User: I'm looking at a nanobody against 7,8-dihydroneopterin aldolase from Alphaproteobacteria, an enzyme of folate biosynthesis.
Target sequence, possibly one domain of the protein: MKQKIFIENFKTFASIGVYEHEKKDKQEIIINLEIILKKNKNLILDKLNNVSDYGQFRKIILNVIDFTHYNLLETLCDEIVKKIIKIDSVKKVKIKITKPKAFKDCEVSVQFSNN
Starting nanobody: QVQLVESGGGLVQAGDSLRLSCAASGRTFSTYAMGWFRQALGKEREFVAVITRLGLNTYYTDSVKGRFTISRDNAKNTVYLQMNSLKPEDTAVYYCARLLYIGVNPSDFEKNVDYWGQGTQVTVSS

Predicted structure:
């Protein structure tokens, strides 16, 4: 059985960007995370310690965001993926981070995945 | 515009406890780390305690570990410093601070502050 976990449209604030005004204020970002789990036969036992706590992924994202200023969305994506892939139950990670106010007429996103 | 307002300071005896509070204005309080700093007369301001936005990680300067506890209530936009077993060397003006990010080294915490409170005096007598 292949199991996927999604964190969708996670809106938060981060210190990110290369411009000076971006270094002095946080801006809104939107995070979409897809996680593919390793196969786990313990799903039939309905026990939390046999299933990945998807709350931990949200906590990892916020800890990485708060750690430092990031110049590039790619760097933030990479740091989040590096932390999540270290979790034993995780097989694959895909992340997309969007700056919804990057331009008046469009949003900018970066997508990153491990292989 | 963010305002930080400290309260709870005062004059106490060595061994006593005090609880400092800091009320923060604004809708984004829960997206920032918060901290307490102090400045004794004739000394540079120093980091005391820092707490992450969710309250899951806390950092303390060595001289207050085990005696001081930082906490926050995001519903009330308030950060607290519980100070137990106070010593005369804890005498200082205590400042509430908002941090843009935490960083690797505690030596950088002050550089990452974007808003300061006005401070509250804590005086510990022998």
């Amino acid at each position: 059985m292949k199991q996927k976990i999604f964190i969708e449209n996670f809106k938060t604030f981060a210190s990110i960007g290369v411009y000076e005004h971006e270094k002095k204020d946080k801006q809104e970002i939107i995070i979409n995370l897809e996680i593919i789990l390793k196969k786990n036969k313990n799903l039939i036992l309905d026990k939390l310690n046999n299933v990945s706590d998807y709350g931990q992924f949200r906590k990892i994202i916020l800890n990485v965001i708060d750690f430092t200023h990031y110049n590039l969305l790619e760097t933030l994506c990479d740091e989040i993926v590096k932390k999540i892939i270290k979790i034993d139950s995780v097989k694959k990670v895909k992340i997309k981070i969007t700056k919804p106010k990057a331009f008046k007429d469009c949003e900018v996103s970066v997508q990153f995945s491990n292989n | 515009q963010v305002q930080l307002v400290e309260s709870g300071g005062g004059l106490v005896q060595a061994g006593d406890s005090l609880r400092l509070s800091c009320a923060a204005s604004g809708r984004t309080f829960s997206t920032y780390a918060m901290g307490w700093f102090r400045q004794a007369l004739g000394k540079e301001r120093e980091f005391v305690a820092v707490i992450t936005r969710l309250g899951l990680n806390t950092y303390y300067t060595d001289s207050v570990k085990g005696r001081f506890t930082i906490s926050r209530d995001n519903a009330k936009n308030t950060v607290y410093l519980q100070m137990n077993s106070l010593k005369p060397e804890d005498t200082a003006v205590y400042y509430c601070a908002r941090l843009l990010y935490i960083g690797v080294n505690p030596s950088d915490f002050e550089k990452n502050v974007d808003y300061w409170g006005q401070g509250t005096q804590v005086t510990v007598s022998s």
How does the starting design sit on the target?

Model: It uses all three CDR loops, with residues counted straight along each chain. Structures and outcomes here all come from computation, and no experiment has tested them.

In CDR1, the binder's T31 packs on the target's F13 and makes a backbone H-bond to K26, while Y32 lies against K26. In CDR2, R53 is the busiest residue: it forms a salt bridge with the target's D66, H-bonds to T12 and to the backbone of F13, and packs on L62, though it also sits near the like-charged K26. L54 packs on L62, and L56 on K59. In CDR3, L100 touches K24, Y101 covers T68 and H69, and V104 packs on F67. I102 and G103 pair backbone to backbone with D66 and F67.

User: Round one is Y101F, which removes only a hydroxyl. What's its effect on binding to the target?

Model: Neutral, by prediction. Y101 packs on the target's T68 and H69, and F101 does the same. The hydroxyl makes no listed contact, which probably explains why losing it matters so little. The working design keeps Y101.

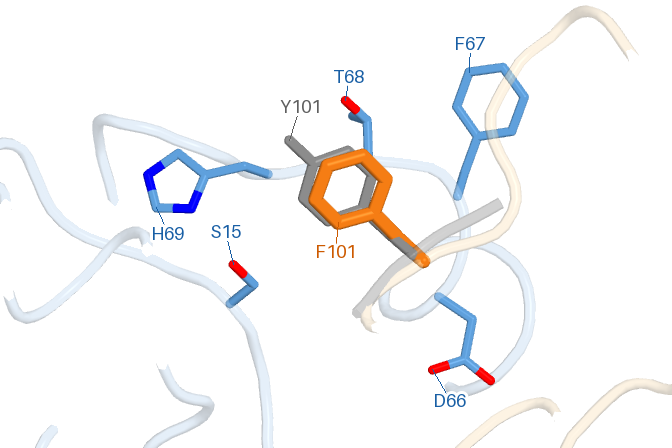
Close-up of Y101F beside the target's S15, D66, F67, T68 and H69, with the old side chain in gray, the new one in orange and the target's residues in blue. These views use one predicted model apiece and draw its polar contacts as dashes; the text counts only contacts that most of the models share.

User: Next is R53K, one positive charge for another. Tighter or looser binding?

Model: Looser, the model predicts. R53 holds D66 through a salt bridge and also H-bonds to T12 and the backbone of F13. With K53 the modelling settles on no reliable placement, so there are no new contacts to read. Lysine keeps the charge but has fewer H-bonding groups, so it may be unable to serve all those partners at once. R53 stays.

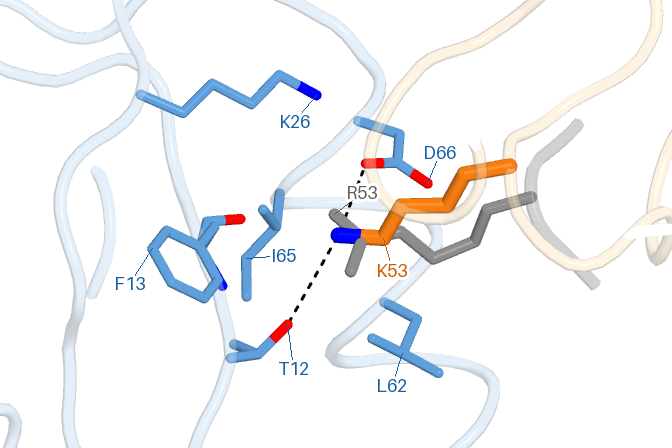
Close-up of R53K with the target's T12, F13, K26, L62, I65 and D66.

User: And R53Y at the same position? Would you classify its effect on interface affinity as enhancing, neutral or detrimental?

Model: Neutral is the prediction, but the binder shifts on the target to get there. Y53 still H-bonds to the backbone of F13, packs on K26, and makes a backbone H-bond to D66. Nearby, T52 and L54 pick up contacts with D66, while T31, Y32 and L56 lose theirs with F13, K26 and K59. The gains and losses plausibly offset each other. The working design still carries R53.

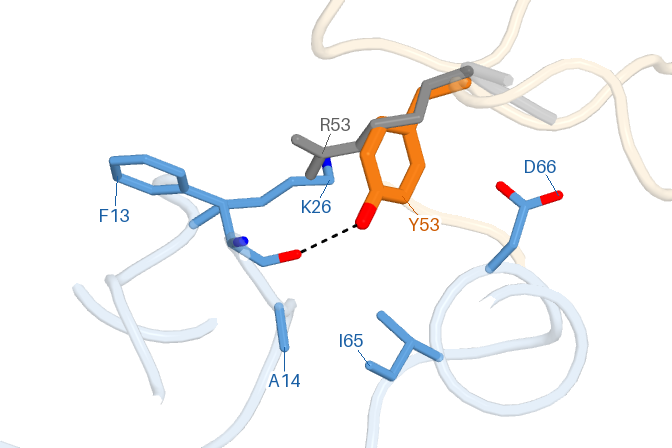
Close-up of R53Y, the old binder laid onto the new pose, with the target's F13, A14, K26, I65 and D66.

User: L56E puts a negative charge near the target's K59. What does that do to binding?

Model: Nothing much: predicted neutral. L56 packs on K59, whereas E56 only grazes N63, and no salt bridge to K59 appears in the model. Since giving up the K59 contact costs so little, that contact probably contributes little. L56 is kept.

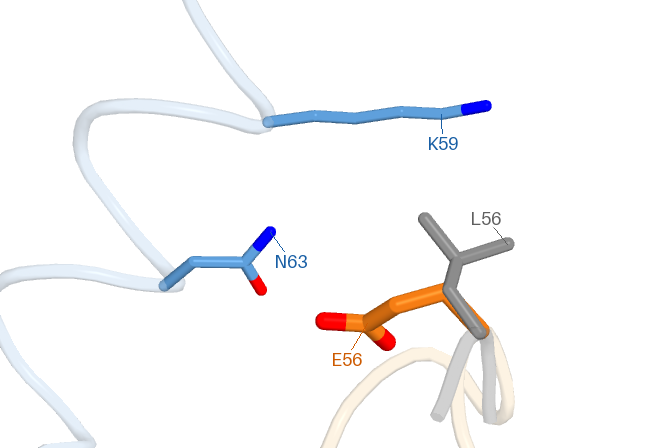
Close-up of L56E with the target's K59 and N63.

User: What about L56I, a greasy residue of a different shape? Tighter or looser?

Model: Neither, really, according to the prediction. I56 packs on K59 just as L56 does. Elsewhere the binder's R98 gains a salt bridge with the target's D25, yet the overall result doesn't move, and the contacts don't say why. The working design is unchanged.

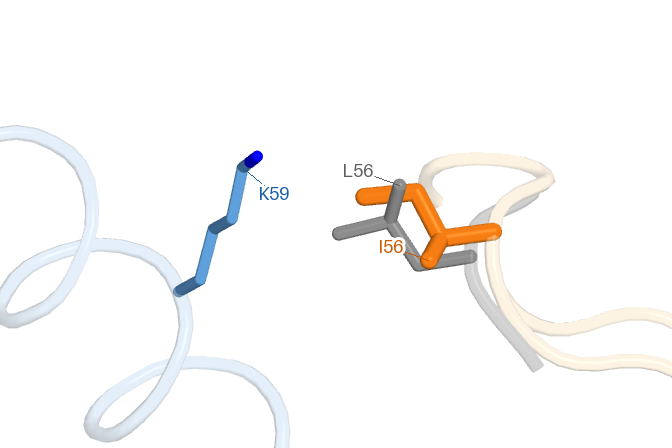
Close-up of L56I with the target's K59.

User: Back to CDR3 with Y101L, which swaps the ring for a branched aliphatic chain. Enhancing, neutral or detrimental?

Model: Enhancing, by prediction, and plainly so. L101 packs on the same two target residues as Y101, T68 and H69, and the neighbouring L100 now also reaches K26. The smaller, wholly nonpolar side chain may let the loop settle a little better, though the contacts at position 101 itself don't show a difference. Y101L is carried forward, so the working design now has L101.

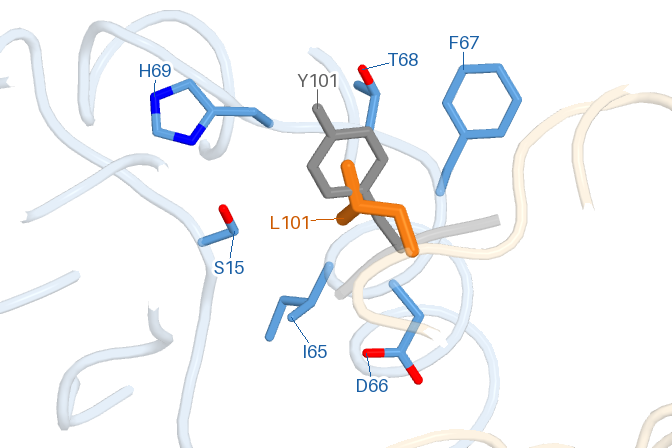
Close-up of Y101L with the target's S15, I65, D66, F67, T68 and H69.

User: On that new design, try I102L. What's the effect?

Model: Neutral, as predicted. I102 meets the target through its backbone, paired with the backbone of D66, and L102 keeps that pairing. Exchanging one aliphatic side chain for another of the same size would be expected to change little. I102 stays in place.

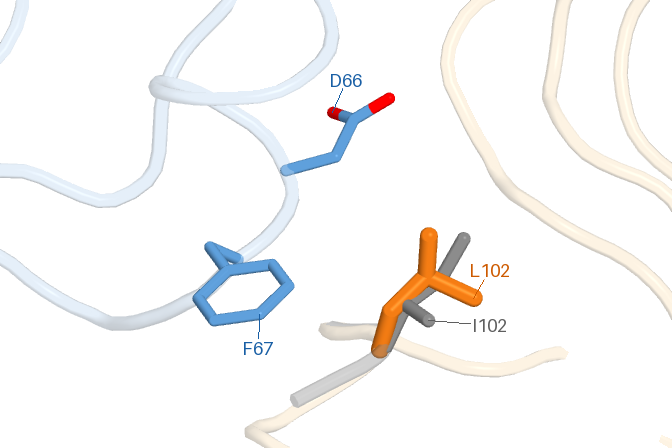
Close-up of I102L with the target's D66 and F67.

User: Then I102R, at the same spot but long and positively charged. Tighter or looser?

Model: Much looser, the prediction says. The modelling finds no dependable placement for R102, so the fate of the backbone pairing with D66 is unknown. Even with the acidic D66 close by, a long charged chain seems poorly suited to a position that accepts isoleucine or leucine. The working design keeps I102.

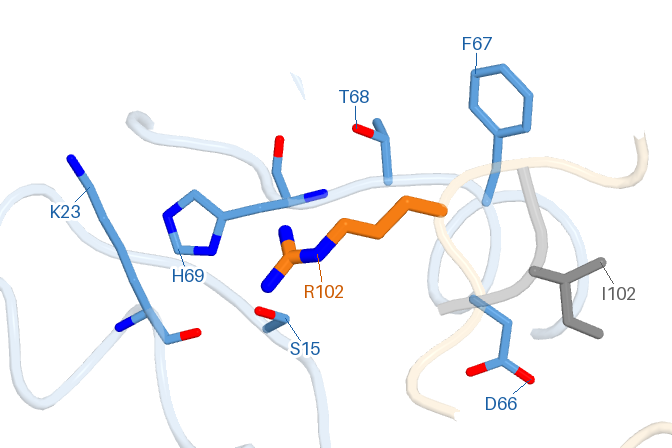
Close-up of I102R, the variant laid onto the earlier design's pose, with the target's S15, K23, D66, F67, T68 and H69.

User: In CDR1, Y32L trades an aromatic ring for an aliphatic chain. How would you classify that one?

Model: Detrimental, and strongly, by prediction. Y32 packs on the target's K26, and an aromatic ring is a good partner for a lysine's long, charged side chain. Leucine is greasy but has no ring, which may be what's missing. L32 has no trustworthy pose, so its contacts can't be checked. Y32 remains.

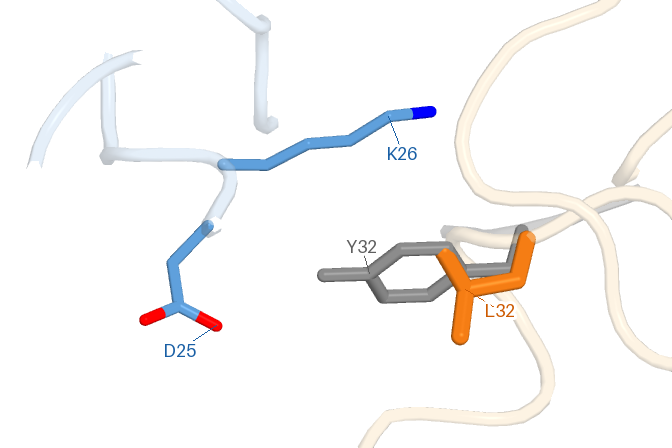
Close-up of Y32L with the target's D25 and K26.

User: V104Y adds a large aromatic ring facing the target's F67. What's its effect?

Model: Neutral, the model predicts. V104 packs on F67, and so does Y104. The spot seems to tolerate the bigger ring without gaining from it. The working design holds on to V104.

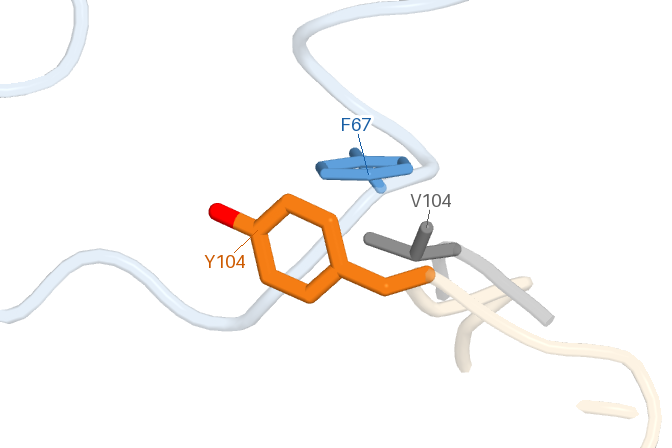
Close-up of V104Y with the target's F67.

User: Next door, G103W replaces the smallest residue with the largest. Tighter or looser?

Model: Looser, by prediction. G103 has no side chain and pairs backbone to backbone with the target's F67. No reliable pose emerges for W103, but a bulky side chain could well crowd a strand-like contact this close. G103 is retained.

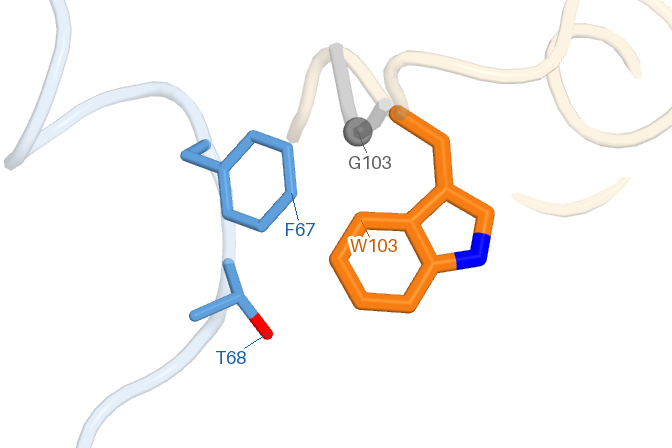
Close-up of G103W with the target's F67 and T68.

User: Back at position 32, Y32E sets a negative charge against the positive K26. Enhancing, neutral or detrimental?

Model: Detrimental, with a large predicted loss. On charge alone, glutamate opposite K26 looks attractive, but it gives up the aromatic ring that packs there, and the attraction evidently doesn't make up for it in the model. E32 has no settled placement either. Y32 stays.

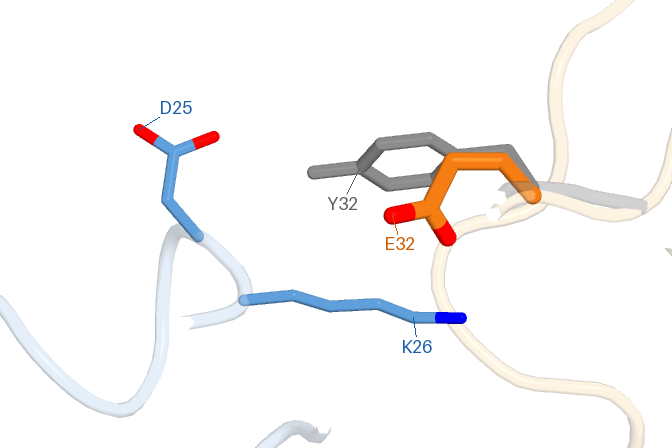
Close-up of Y32E, the variant laid onto the earlier design's pose, with the target's D25 and K26.

User: One residue over, T31Y gives CDR1 a second tyrosine in a row. What's the effect?

Model: Positive, and by a wide predicted margin. T31 packs on the target's F13 and makes a backbone H-bond to K26. Y31 keeps both and extends its packing to T12. A broad aromatic side chain beside a phenylalanine buries more greasy surface than a threonine can, which likely accounts for much of the gain. One new blemish appears: the binder's D114 now lies close to D25, and both are negative. T31Y is adopted, so the working design has Y31 and L101.

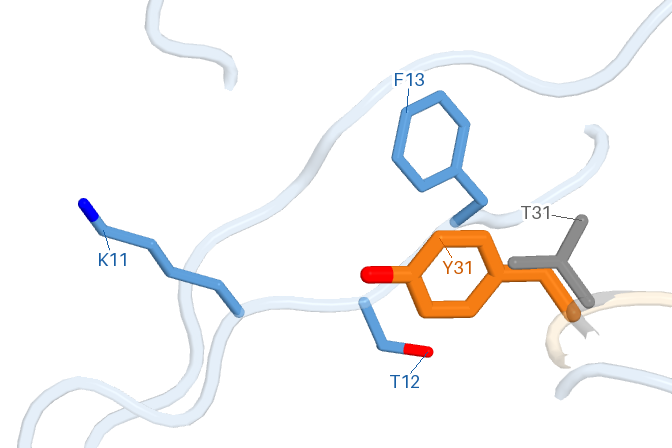
Close-up of T31Y with the target's K11, T12 and F13.

User: With Y31 in place, repeat Y32L. Tighter or looser this time?

Model: Far looser, by prediction. In this design Y32 does more than before, H-bonding to the target's D25 as well as packing on K26. Leucine has neither a ring nor a polar group to offer, and L32 again gets no dependable pose. The new neighbour at 31 doesn't appear to compensate. Y32 is kept.

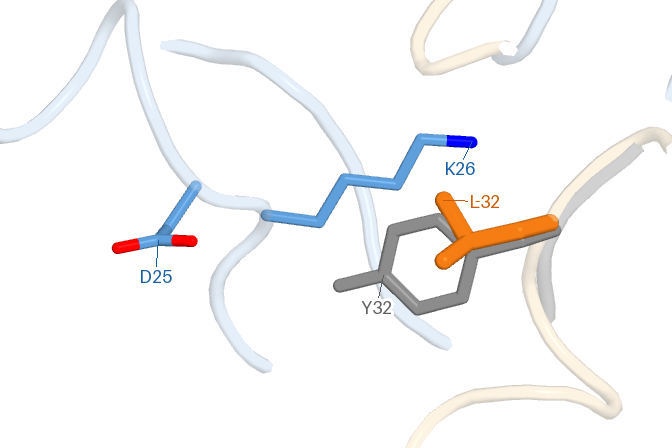
Close-up of Y32L in the design carrying Y31, with the target's D25 and K26.

User: And Y32E in this same design? How does it classify?

Model: Detrimental, again with a large predicted drop. Glutamate would bring a negative charge towards D25, which is negative too, while losing the ring that lies on K26. The model can't place E32 with confidence, so that remains an inference. The working design doesn't change.

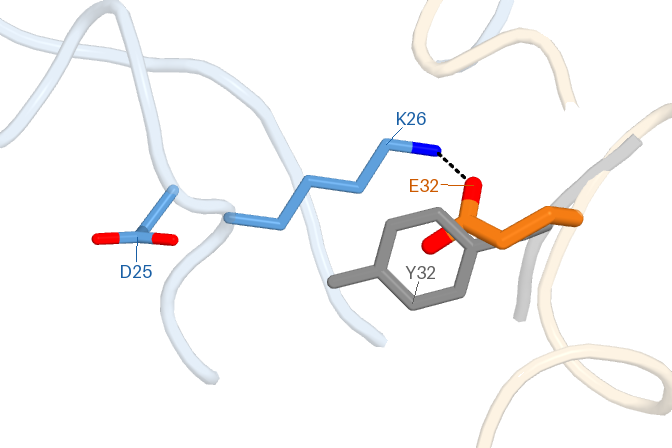
Close-up of Y32E in the design carrying Y31, with the target's D25 and K26.

User: L100A trims a CDR3 leucine to a stub. What's its effect?

Model: Negative, and heavily so in the prediction. L100 packs on the target's D25 and K26 and makes a backbone H-bond to K26. A100 keeps only the backbone bond. Around it, Y32 loses its H-bond to D25 and R98 its salt bridge with D25, although D114 also moves out of D25's reach. The likely cause is the lost greasy bulk, which seems to help hold this corner together. L100 stays.

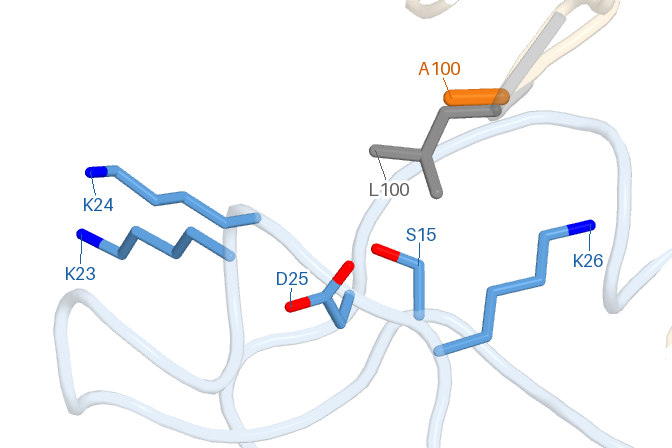
Close-up of L100A with the target's S15, K23, K24, D25 and K26.

User: D114N keeps the shape of that aspartate but removes its charge. Tighter or looser?

Model: Tighter, by a plain predicted margin. D114 sits near the target's D25, negative beside negative. N114 ends that repulsion, and its side chain H-bonds to the backbone of K24; L100 also gains packing on S15. Relief from the like charges probably matters, but the new H-bond may contribute as well. D114N is carried forward, joining Y31 and L101.

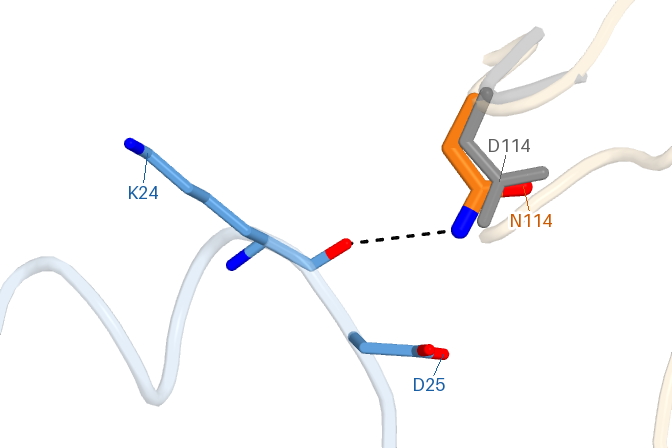
Close-up of D114N with the target's K24 and D25.

User: Now L101F puts an aromatic ring back at position 101. Enhancing, neutral or detrimental?

Model: Neutral, as predicted. L101 packs on the target's F67, T68 and H69, and F101 covers the same three. L100 loses its contact with K26, but the overall result barely responds. Both side chains are nonpolar and fill the site, which may be why they come out level. L101 stays.

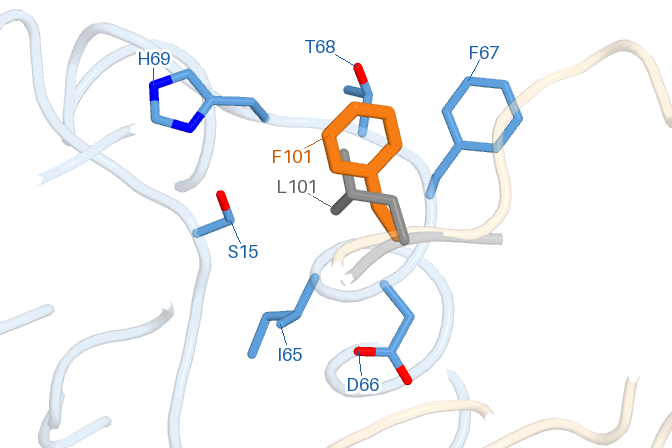
Close-up of L101F with the target's S15, I65, D66, F67, T68 and H69.

User: So which design comes out on top?

Model: The one carrying T31Y, Y101L and D114N, predicted to bind far better than the start. Its modelled interface is only moderately confident, and whether it really binds is unknown.
Final sequence: QVQLVESGGGLVQAGDSLRLSCAASGRTFSYYAMGWFRQALGKEREFVAVITRLGLNTYYTDSVKGRFTISRDNAKNTVYLQMNSLKPEDTAVYYCARLLLIGVNPSDFEKNVNYWGQGTQVTVSS

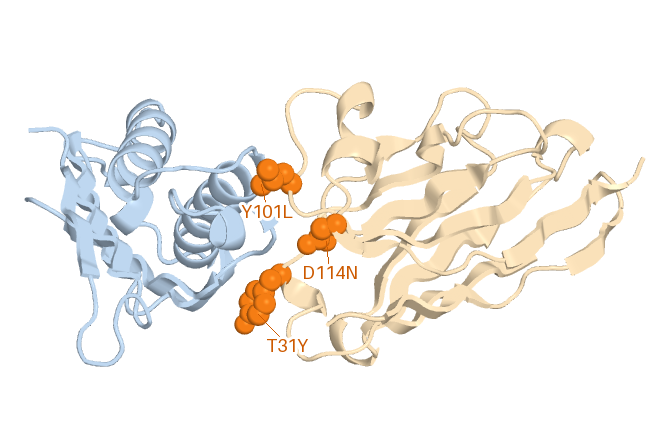
The whole final complex, with the target in pale blue, the binder in pale orange, and the side chains that differ from the start as orange spheres.

User: What does this target want from a binder, then?

Model: The predictions favor aromatic side chains in CDR1. At 31, tyrosine against the target's T12 and F13 outdoes threonine. At 32, tyrosine on K26, near D25, looks essential: leucine and glutamate both fail there, in two different designs.

In CDR2, arginine at 53 suits D66, T12 and the backbone of F13. Lysine is a poor stand-in, while tyrosine holds level only by shifting the pose. Position 56 is forgiving, since leucine, isoleucine and glutamate come out alike, so it's a weak place to look for affinity.

In CDR3, position 100 needs a greasy side chain with more bulk than alanine, to fill the corner by D25 and K26. Position 101 wants a nonpolar one over T68 and H69. Leucine beats tyrosine there, but phenylalanine matches each of them when compared directly, so the preference for leucine is modest. Position 102 accepts isoleucine or leucine but not arginine, and 103 is best left as glycine, so that the backbone can pair with D66 and F67. Valine and tyrosine serve equally well at 104, on F67.

Finally, mind the charges. The target's D25 favors a neutral partner such as asparagine at 114 over an acidic one, and R98 can pair with it. An opposite charge alone is no guarantee, though: glutamate near K26 or K59 brings no predicted gain.